# Shaping a nanobody against a nematode BTB domain-containing protein

The target, from a BTB domain-containing protein of the Meloidogyne incognita group: MMNSMGRKYEDNEDRLRILKKSFIKMFEKETLADFVIKIDDETINTHRCVLAQNSEVFKRMLGQNMIEAKIGEIKIVDCSIDCFRAMLEFFYSGEIEINTFEKLGEDLYAIADKYEVVTLKEVCEQYMAMSIKFFAISFV

The starting nanobody (VHH): EVQLVESGGGQVETGGSLRLSCQASGSLSSFNFIAWFRQRPGKEREFVATIFISANVLTYGSSVKGRFTISRDNAKSTVYLQMNSLKPEDTAVYYCYAERGSSDSWGQGTQVTVSS

This is the structural model for those sequences.
């Protein structure tokens, strides 16, 4: 048993924070990236395992070795790079910043629905419900 | 019906810490989300932090990110707000807010006062 029982709870949170930063850094540094997202003239390098773990669409695409999986890339034509990058950052961190919800929430909902990212779709719906209640309270 | 009871407020010096608790009626797993809001003197209520329960996703307001941490204890049906590095501008009444199904509720609030 830890001599500082109060620090046991805080130490676990520190470990989780370090792990989240490590996954975020893997995305930022493109460490061992093996898949390319193309949006207009821009690209994002990412990881097949991260995509497949978070999206049923990518899970099927990559698991069934469809053409995108064989080439190692997909072209995105119906989402801004900011929106798609926000979804990718969610895959690595498990968190969404409040400003992202405010600016991109409807677009994030649409892309989460399209790529069958159940967790993100649910969170976007719940944020929208909370936002309506928040506006009602603030309006008073 | 959702019932929420906040506790843990009080007076603390700048740089100090406090831990707020929000005890909810029923199992936490039945909630859509549980959130903290605050109302500073002369201001409207503002968002502080939320936990989206099923997805286990956390979101923080910009002014508290990095200083405040939301967490939960399912066995006690309680959500916590750990507030570190407190500043005088954090002085406010802190409210717990939760939604379960189509029902929602606010707690009565707990006062946090940060002195310089």
């Amino acid at each position: 048993m830890m001599n500082s029982m109060g620090r046991k709870y805080e130490d676990n949170e520190d470990r989780l924070r370090i792990l989240k930063k490590s996954f975020i850094k893997m995305f930022e540094k493109e460490t061992l990236a093996d898949f390319v997202i193309k949006i207009d003239d821009e690209t994002i390098n990412t990881h097949r395992c991260v995509l497949a773990q978070n999206s049923e669409v990518f899970k099927r695409m990559l698991g069934q070795n469809m053409i995108e999986a064989k080439i190692g890339e997909i072209k995105i034509v119906d989402c801004s790079i900011d929106c798609f990058r926000a979804m990718l950052e969610f895959f690595y961190s498990g968190e969404i910043e409040i400003n992202t919800f405010e600016k991109l929430g409807e677009d994030l909902y649409a892309i989460a629905d399209k790529y069958e990212v159940v967790t993100l779709k649910e969170v976007c719906e719940q944020y929208m419900a909370m936002s309506i209640k928040f506006f009602a309270i603030s309006f008073v | 019906e959702v019932q929420l009871v906040e506790s843990g407020g009080g007076q603390v010096e700048t740089g100090g810490s406090l831990r707020l608790s929000c005890q909810a009626s029923g199992s936490l797993s039945s909630f859509n989300f549980i959130a903290w809001f605050r109302q500073r003197p002369g201001k409207e209520r503002e968002f502080v932090a939320t936990i989206f329960i099923s997805a286990n996703v956390l979101t923080y307001g910009s002014s508290v990110k990095g200083r405040f941490t939301i967490s939960r204890d399912n066995a006690k049906s309680t959500v916590y707000l750990q507030m570190n590095s407190l500043k005088p501008e954090d002085t406010a009444v802190y409210y717990c807010y939760a939604e379960r199904g189509s029902s929602d509720s606010w707690g009565q609030g707990t006062q946090v006062t940060v002195s310089s």

The site was largely helical and hydrophobic. The binder's CDR2 lay against target Phe90, Phe101, Val123 and Tyr127, its CDR1 met target Gln126 and Met130, and its CDR3 and framework reached target Lys133, Phe134 and Ile137.

Numbering is sequential along each chain and follows no antibody scheme. Each candidate was made by editing the best binder so far, called the parent. All structures and binding outcomes here were predicted by computation, not measured.

## CDR1 and the neighbouring loops

The first candidate carried F33Y/A35I. Binder Phe33 had rested on target Met130, which Ala35 only grazed. The candidate was superior by the score and became the parent. Tyr33 kept its contact, while Ile35 reached target Met130 and Phe134. Fuller hydrophobic packing may have helped, though neither edit was tested alone.

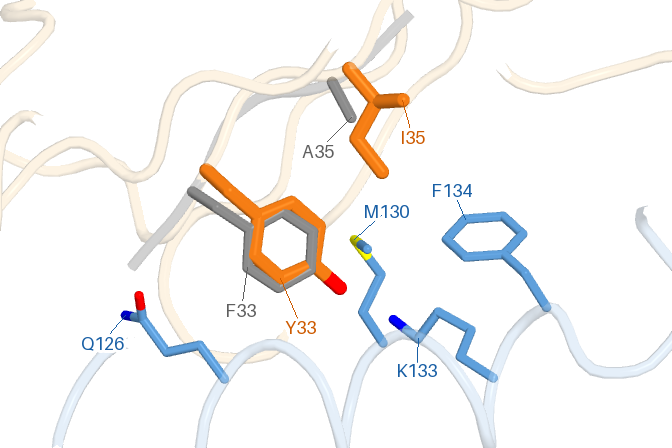
F33Y/A35I beside target Met130 and Phe134, with old side chains gray, new ones orange and target residues blue. Only one of the repeated predictions is pictured each time, with dashes for its possible hydrogen bonds; the description keeps to bonds found in a majority of the models.

N32Q/E99W changed binder Asn32, which brushed target Gln126, and Glu99, which formed a salt bridge with target Lys133. The result was inferior by the score. Gln32 remained peripheral, and Trp99 lay against the lysine, probably a poor exchange for a charge pair.

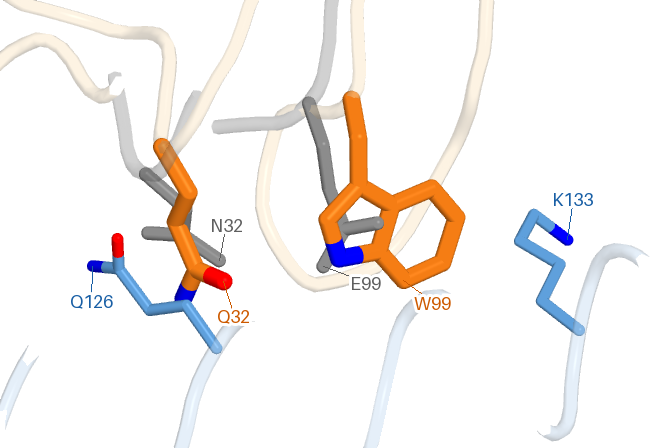
N32Q/E99W beside target Gln126 and Lys133.

In I35T/V57F, the replaced isoleucine had touched target Met130 and Phe134, and the valine target Phe90 and Val123. This candidate was far inferior by the score. No reliable complex was predicted, but threonine may have offered too little nonpolar surface, or phenylalanine too much bulk.

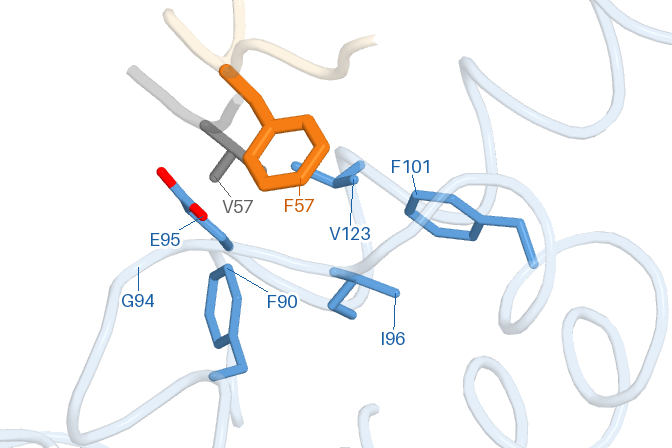
V57F among target Phe90, Ile96 and Val123.

Y33M/N56Y altered binder Tyr33, on target Met130, and Asn56, at the fringe of target Gly94. By the score, it was inferior. Both new residues kept those contacts, but binder Ile35 lost target Phe134 and binder Phe52 lost target Phe101, suggesting an indirect cost.

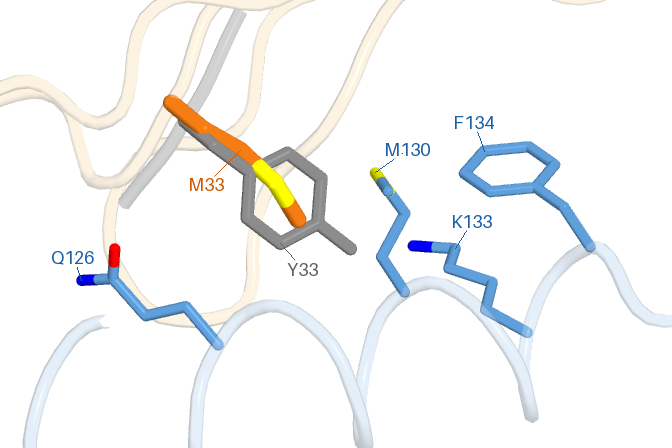
Y33M near target Gln126, Met130 and Phe134.

## The CDR2 hydrophobic patch and the CDR3 edge

F52W/D104F enlarged binder Phe52, which sat against target Phe101, Val123, Gln126 and Tyr127, and replaced Asp104, a salt-bridge partner of target Lys133. The pair proved superior by the score and joined F33Y/A35I in the new parent. Trp52 kept the old ring's partners and added target Met130, while Phe104 met target Phe135. The broader indole plausibly covered the hydrophobic patch better, although the new aromatic pairing could also have contributed.

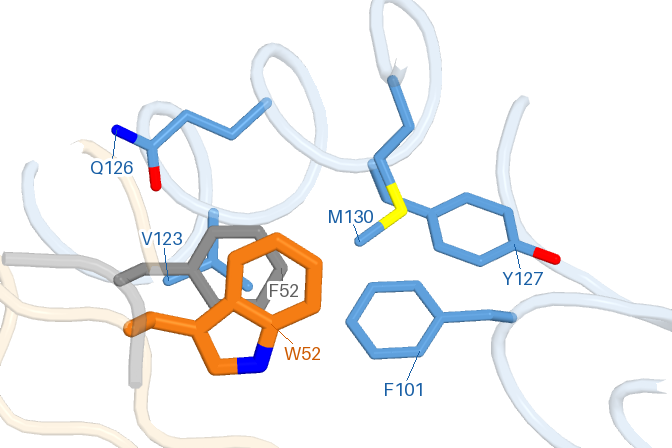
F52W among target Phe101, Val123, Gln126, Tyr127 and Met130.

W52H/V57W changed that tryptophan together with binder Val57, now nestled against target Phe90, Ile96 and Val123. The candidate was far inferior by the score and had no dependable placement. The smaller, more polar histidine may have left the patch exposed, and Trp57 may have been crowded.

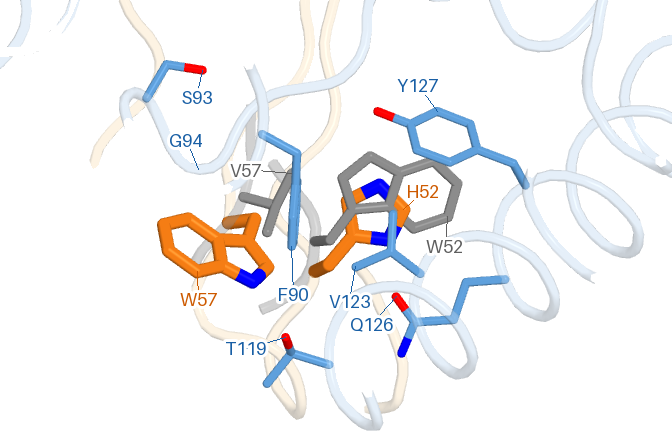
W52H/V57W near target Phe90, Val123 and Tyr127.

Next came Y33F/E99K. In this parent, Tyr33 touched target Gln126 and Met130, and Glu99 hydrogen-bonded to the backbone of target Ser131 and Ile132. The outcome was far inferior by the score. No trustworthy structure emerged, but lysine cannot accept hydrogen bonds as glutamate does, and losing the tyrosine hydroxyl may also have mattered.

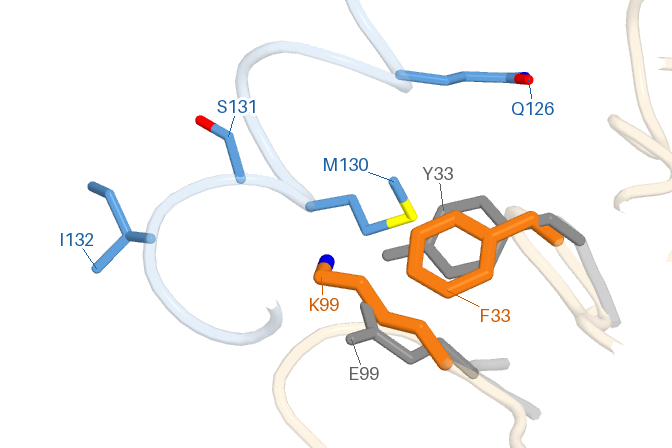
Y33F/E99K beside target Gln126, Met130, Ser131 and Ile132.

A55T/Y97M replaced binder Ala55, on target Thr119, and Tyr97, on target Ile132. It was inferior to the parent by the score. Thr55 additionally reached target Glu122 and Val123, but Met97 scarcely met target Ile132, which binder Phe37 also lost. Looser packing there may have outweighed the added contacts.

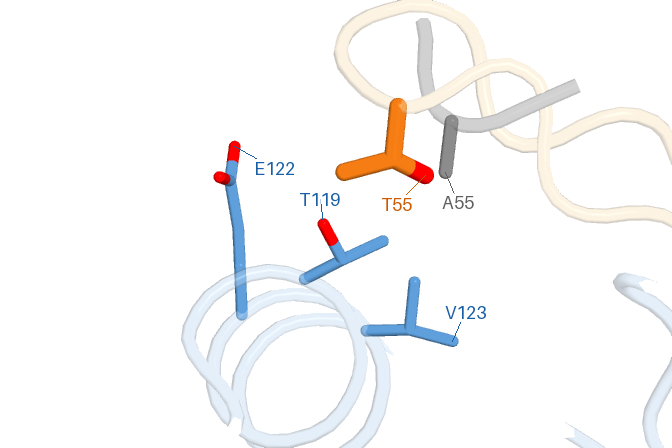
A55T beside target Thr119, Glu122 and Val123.

S54A/V57F edited binder Ser54, hydrogen-bonded to target Glu122, and Val57, on target Phe90, Ile96 and Val123. By the score this was far inferior, and its binding geometry was uncertain. Alanine lacks the bonding hydroxyl, and a ring at position 57 may again have been too large.

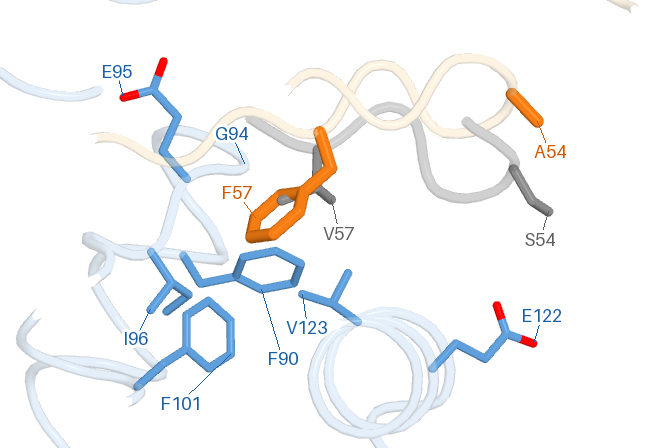
S54A/V57F near target Phe90, Ile96, Glu122 and Val123.

I35N/V57M changed the same valine along with binder Ile35, which lay on target Met130. The candidate came out far inferior by the score. Asn35 only skimmed target Met130 and Phe134, while Met57 kept the valine's partners and extended to target Thr119 and Leu120. Binder Phe47 lost its backbone hydrogen bond to target Ser138. The polar asparagine or the longer methionine may have altered how the binder sat.

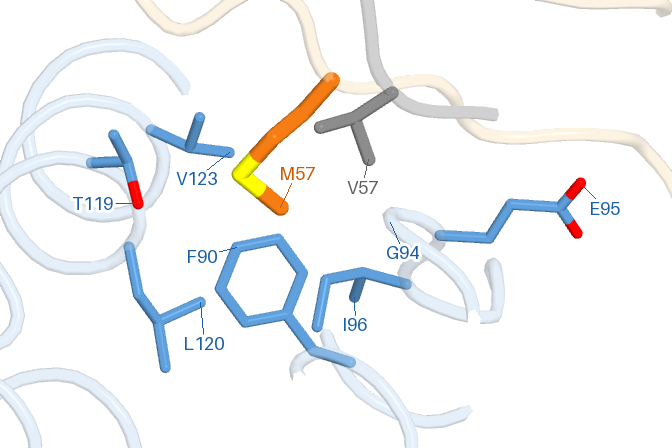
V57M among target Phe90, Ile96, Thr119, Leu120 and Val123.

W52M/E99Q replaced the binder's indole on the hydrophobic patch and its carboxylate at the backbone of target Ser131 and Ile132. It was far inferior by the score, with no convincing complex. Reduced aromatic surface and a weaker, neutral hydrogen-bond acceptor were both possible causes.

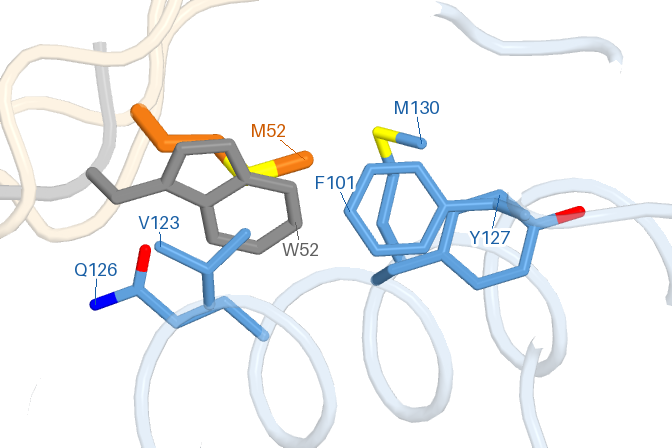
W52M near target Phe101, Tyr127 and Met130.

A55Y/E99Y put tyrosines in place of binder Ala55, against target Thr119, and Glu99, against target Ser131 and Ile132. The pair was far inferior by the score and could not be positioned reliably. The rings may have lacked room, or the glutamate's hydrogen bonds may have been missed.

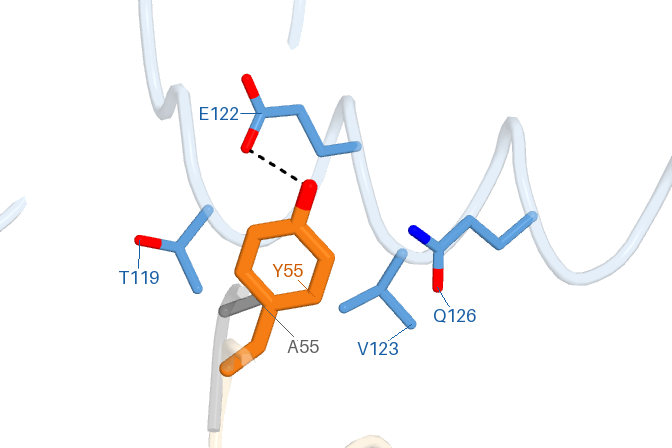
A55Y beside target Thr119, Glu122 and Val123.

## The CDR2 strand and adjoining contacts

Y33N/L58F changed binder Tyr33, on target Gln126 and Met130, and Leu58, whose backbone paired with that of target Gly94 and Ile96. The candidate was inferior by the score. Phe58 preserved the pairing, but Asn33 hardly reached target Met130 and binder Ile35 lost it. Uncovering that methionine was a plausible cost.

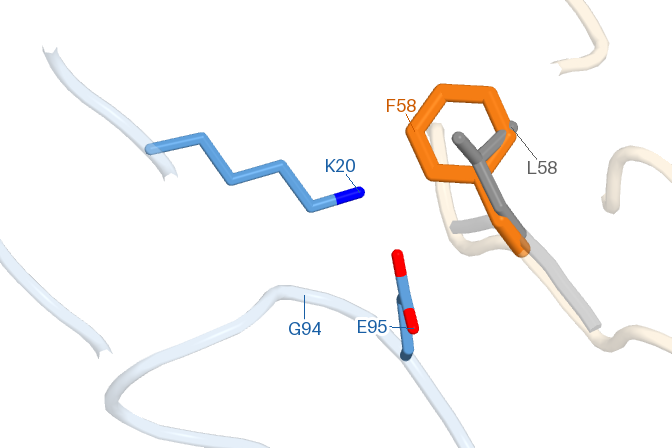
L58F near target Lys20, Gly94 and Glu95.

W52M/T59I altered binder Trp52, on the hydrophobic patch, and Thr59, which hydrogen-bonded to the backbone of target Ile96 and touched target Glu97, Ile98 and Phe101. By the score, the result was far inferior. Met52 fell short of target Phe101 and Met130. Ile59 retained most of its packing but had no hydroxyl to offer, although binder Tyr60 gained a backbone bond to target Ile96. Either loss could have been responsible.

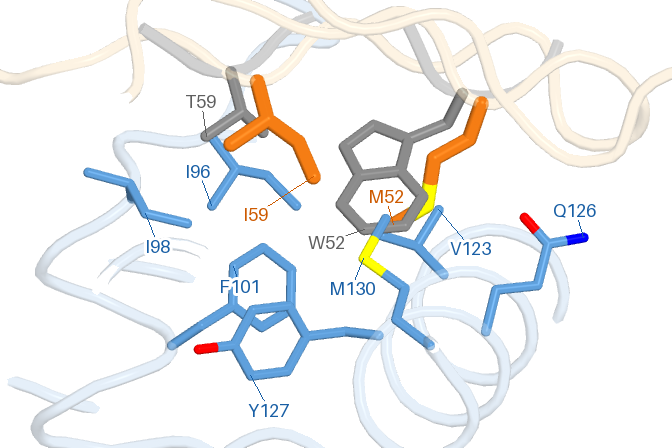
W52M/T59I among target Ile96, Ile98, Phe101, Tyr127 and Met130.

L58I/Y97H edited binder Leu58, paired with target Gly94 and Ile96, and Tyr97, on target Ile132. It proved inferior by the score. Both new residues held those contacts, leaving no local explanation. Elsewhere the packing shifted, with binder Ile35 leaving target Met130 and binder Phe37 leaving target Ile132.

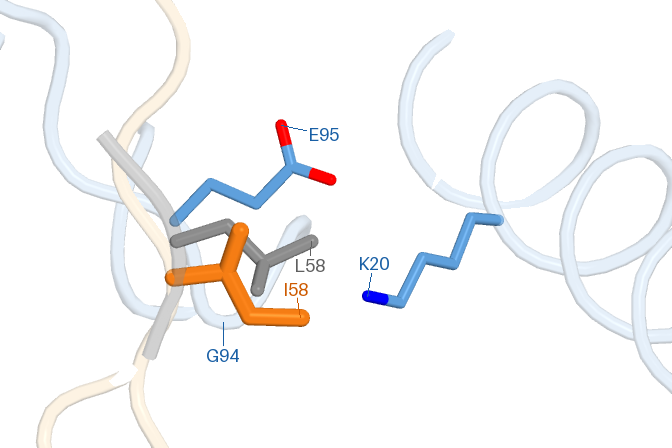
L58I near target Lys20, Gly94 and Glu95.

S54T/T59P replaced binder Ser54 and Thr59, hydrogen-bonded respectively to target Glu122 and the backbone of target Ile96. This candidate was far inferior by the score and yielded no credible arrangement. Proline may have distorted the paired strand, though the extra methyl at position 54 could not be excluded.

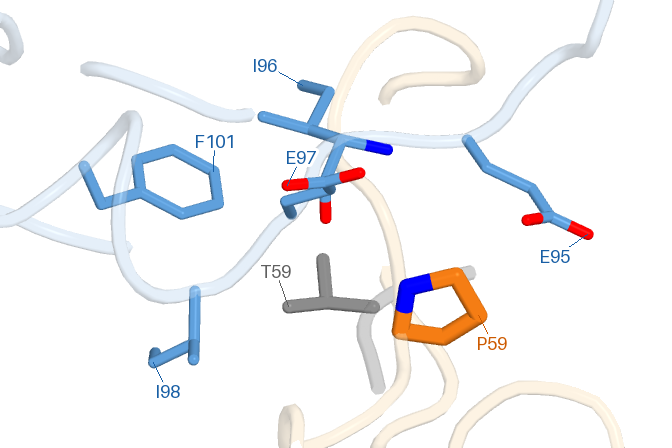
T59P laid onto the parent's pose, beside target Ile96, Glu97, Ile98 and Phe101.

W52S/E99L changed binder Trp52, spanning target Phe101 and Met130, and Glu99, bonded to target Ser131 and Ile132. It was far inferior by the score, and the predicted placement was unreliable. Serine presumably covered little of the patch, and a leucine side chain cannot hydrogen-bond.

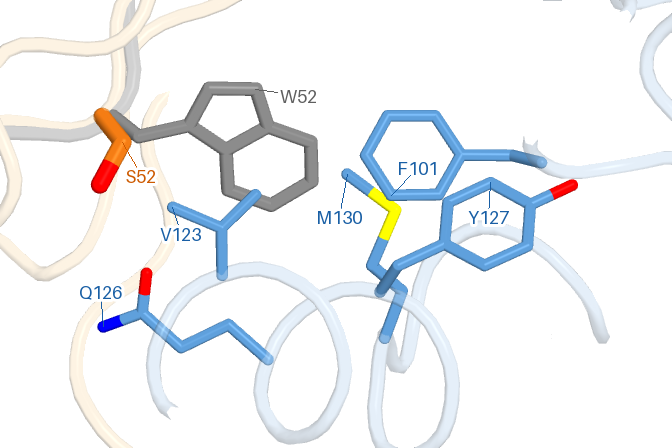
W52S laid onto the parent's pose, among target Phe101, Val123, Tyr127 and Met130.

## The whole interface

The best design carried F33Y/A35I/F52W/D104F. It was far superior to the start by the score, and its interface was predicted with moderate confidence.

Its sequence: EVQLVESGGGQVETGGSLRLSCQASGSLSSFNYIIWFRQRPGKEREFVATIWISANVLTYGSSVKGRFTISRDNAKSTVYLQMNSLKPEDTAVYYCYAERGSSFSWGQGTQVTVSS

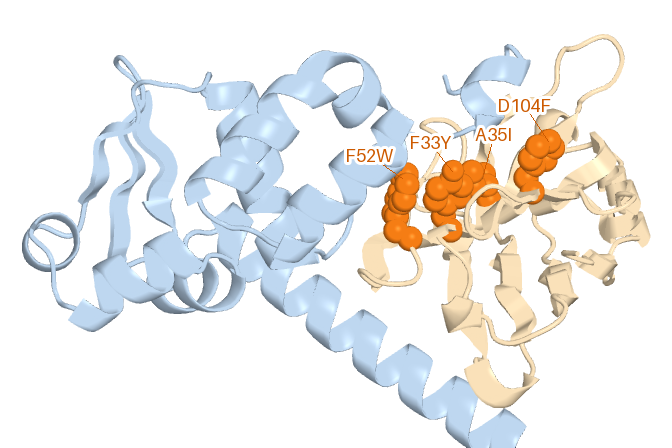
The final complex, with the target pale blue, the binder pale orange and side chains that differ from the start as orange spheres.

The predictions favored a binder with broad hydrophobic cover: Trp52 across target Phe101, Val123, Tyr127 and Met130, with aromatic Tyr33 and aliphatic Ile35 on the same methionine. Compact Val57 fitted against target Phe90 and Ile96, while the rings of binder Tyr97 and Phe104 met target Ile132 and Phe135. They also favored keeping the polar anchors, namely binder Ser54 at target Glu122, Thr59 and the backbone of Leu58 along the target loop around Ile96, and Glu99 at the backbone of target Ser131 and Ile132.

Because edits always came in pairs, each single-position preference remained an inference. The most consistent predicted warnings were against enlarging binder Val57, exchanging Trp52 for histidine, methionine or serine, and replacing Glu99.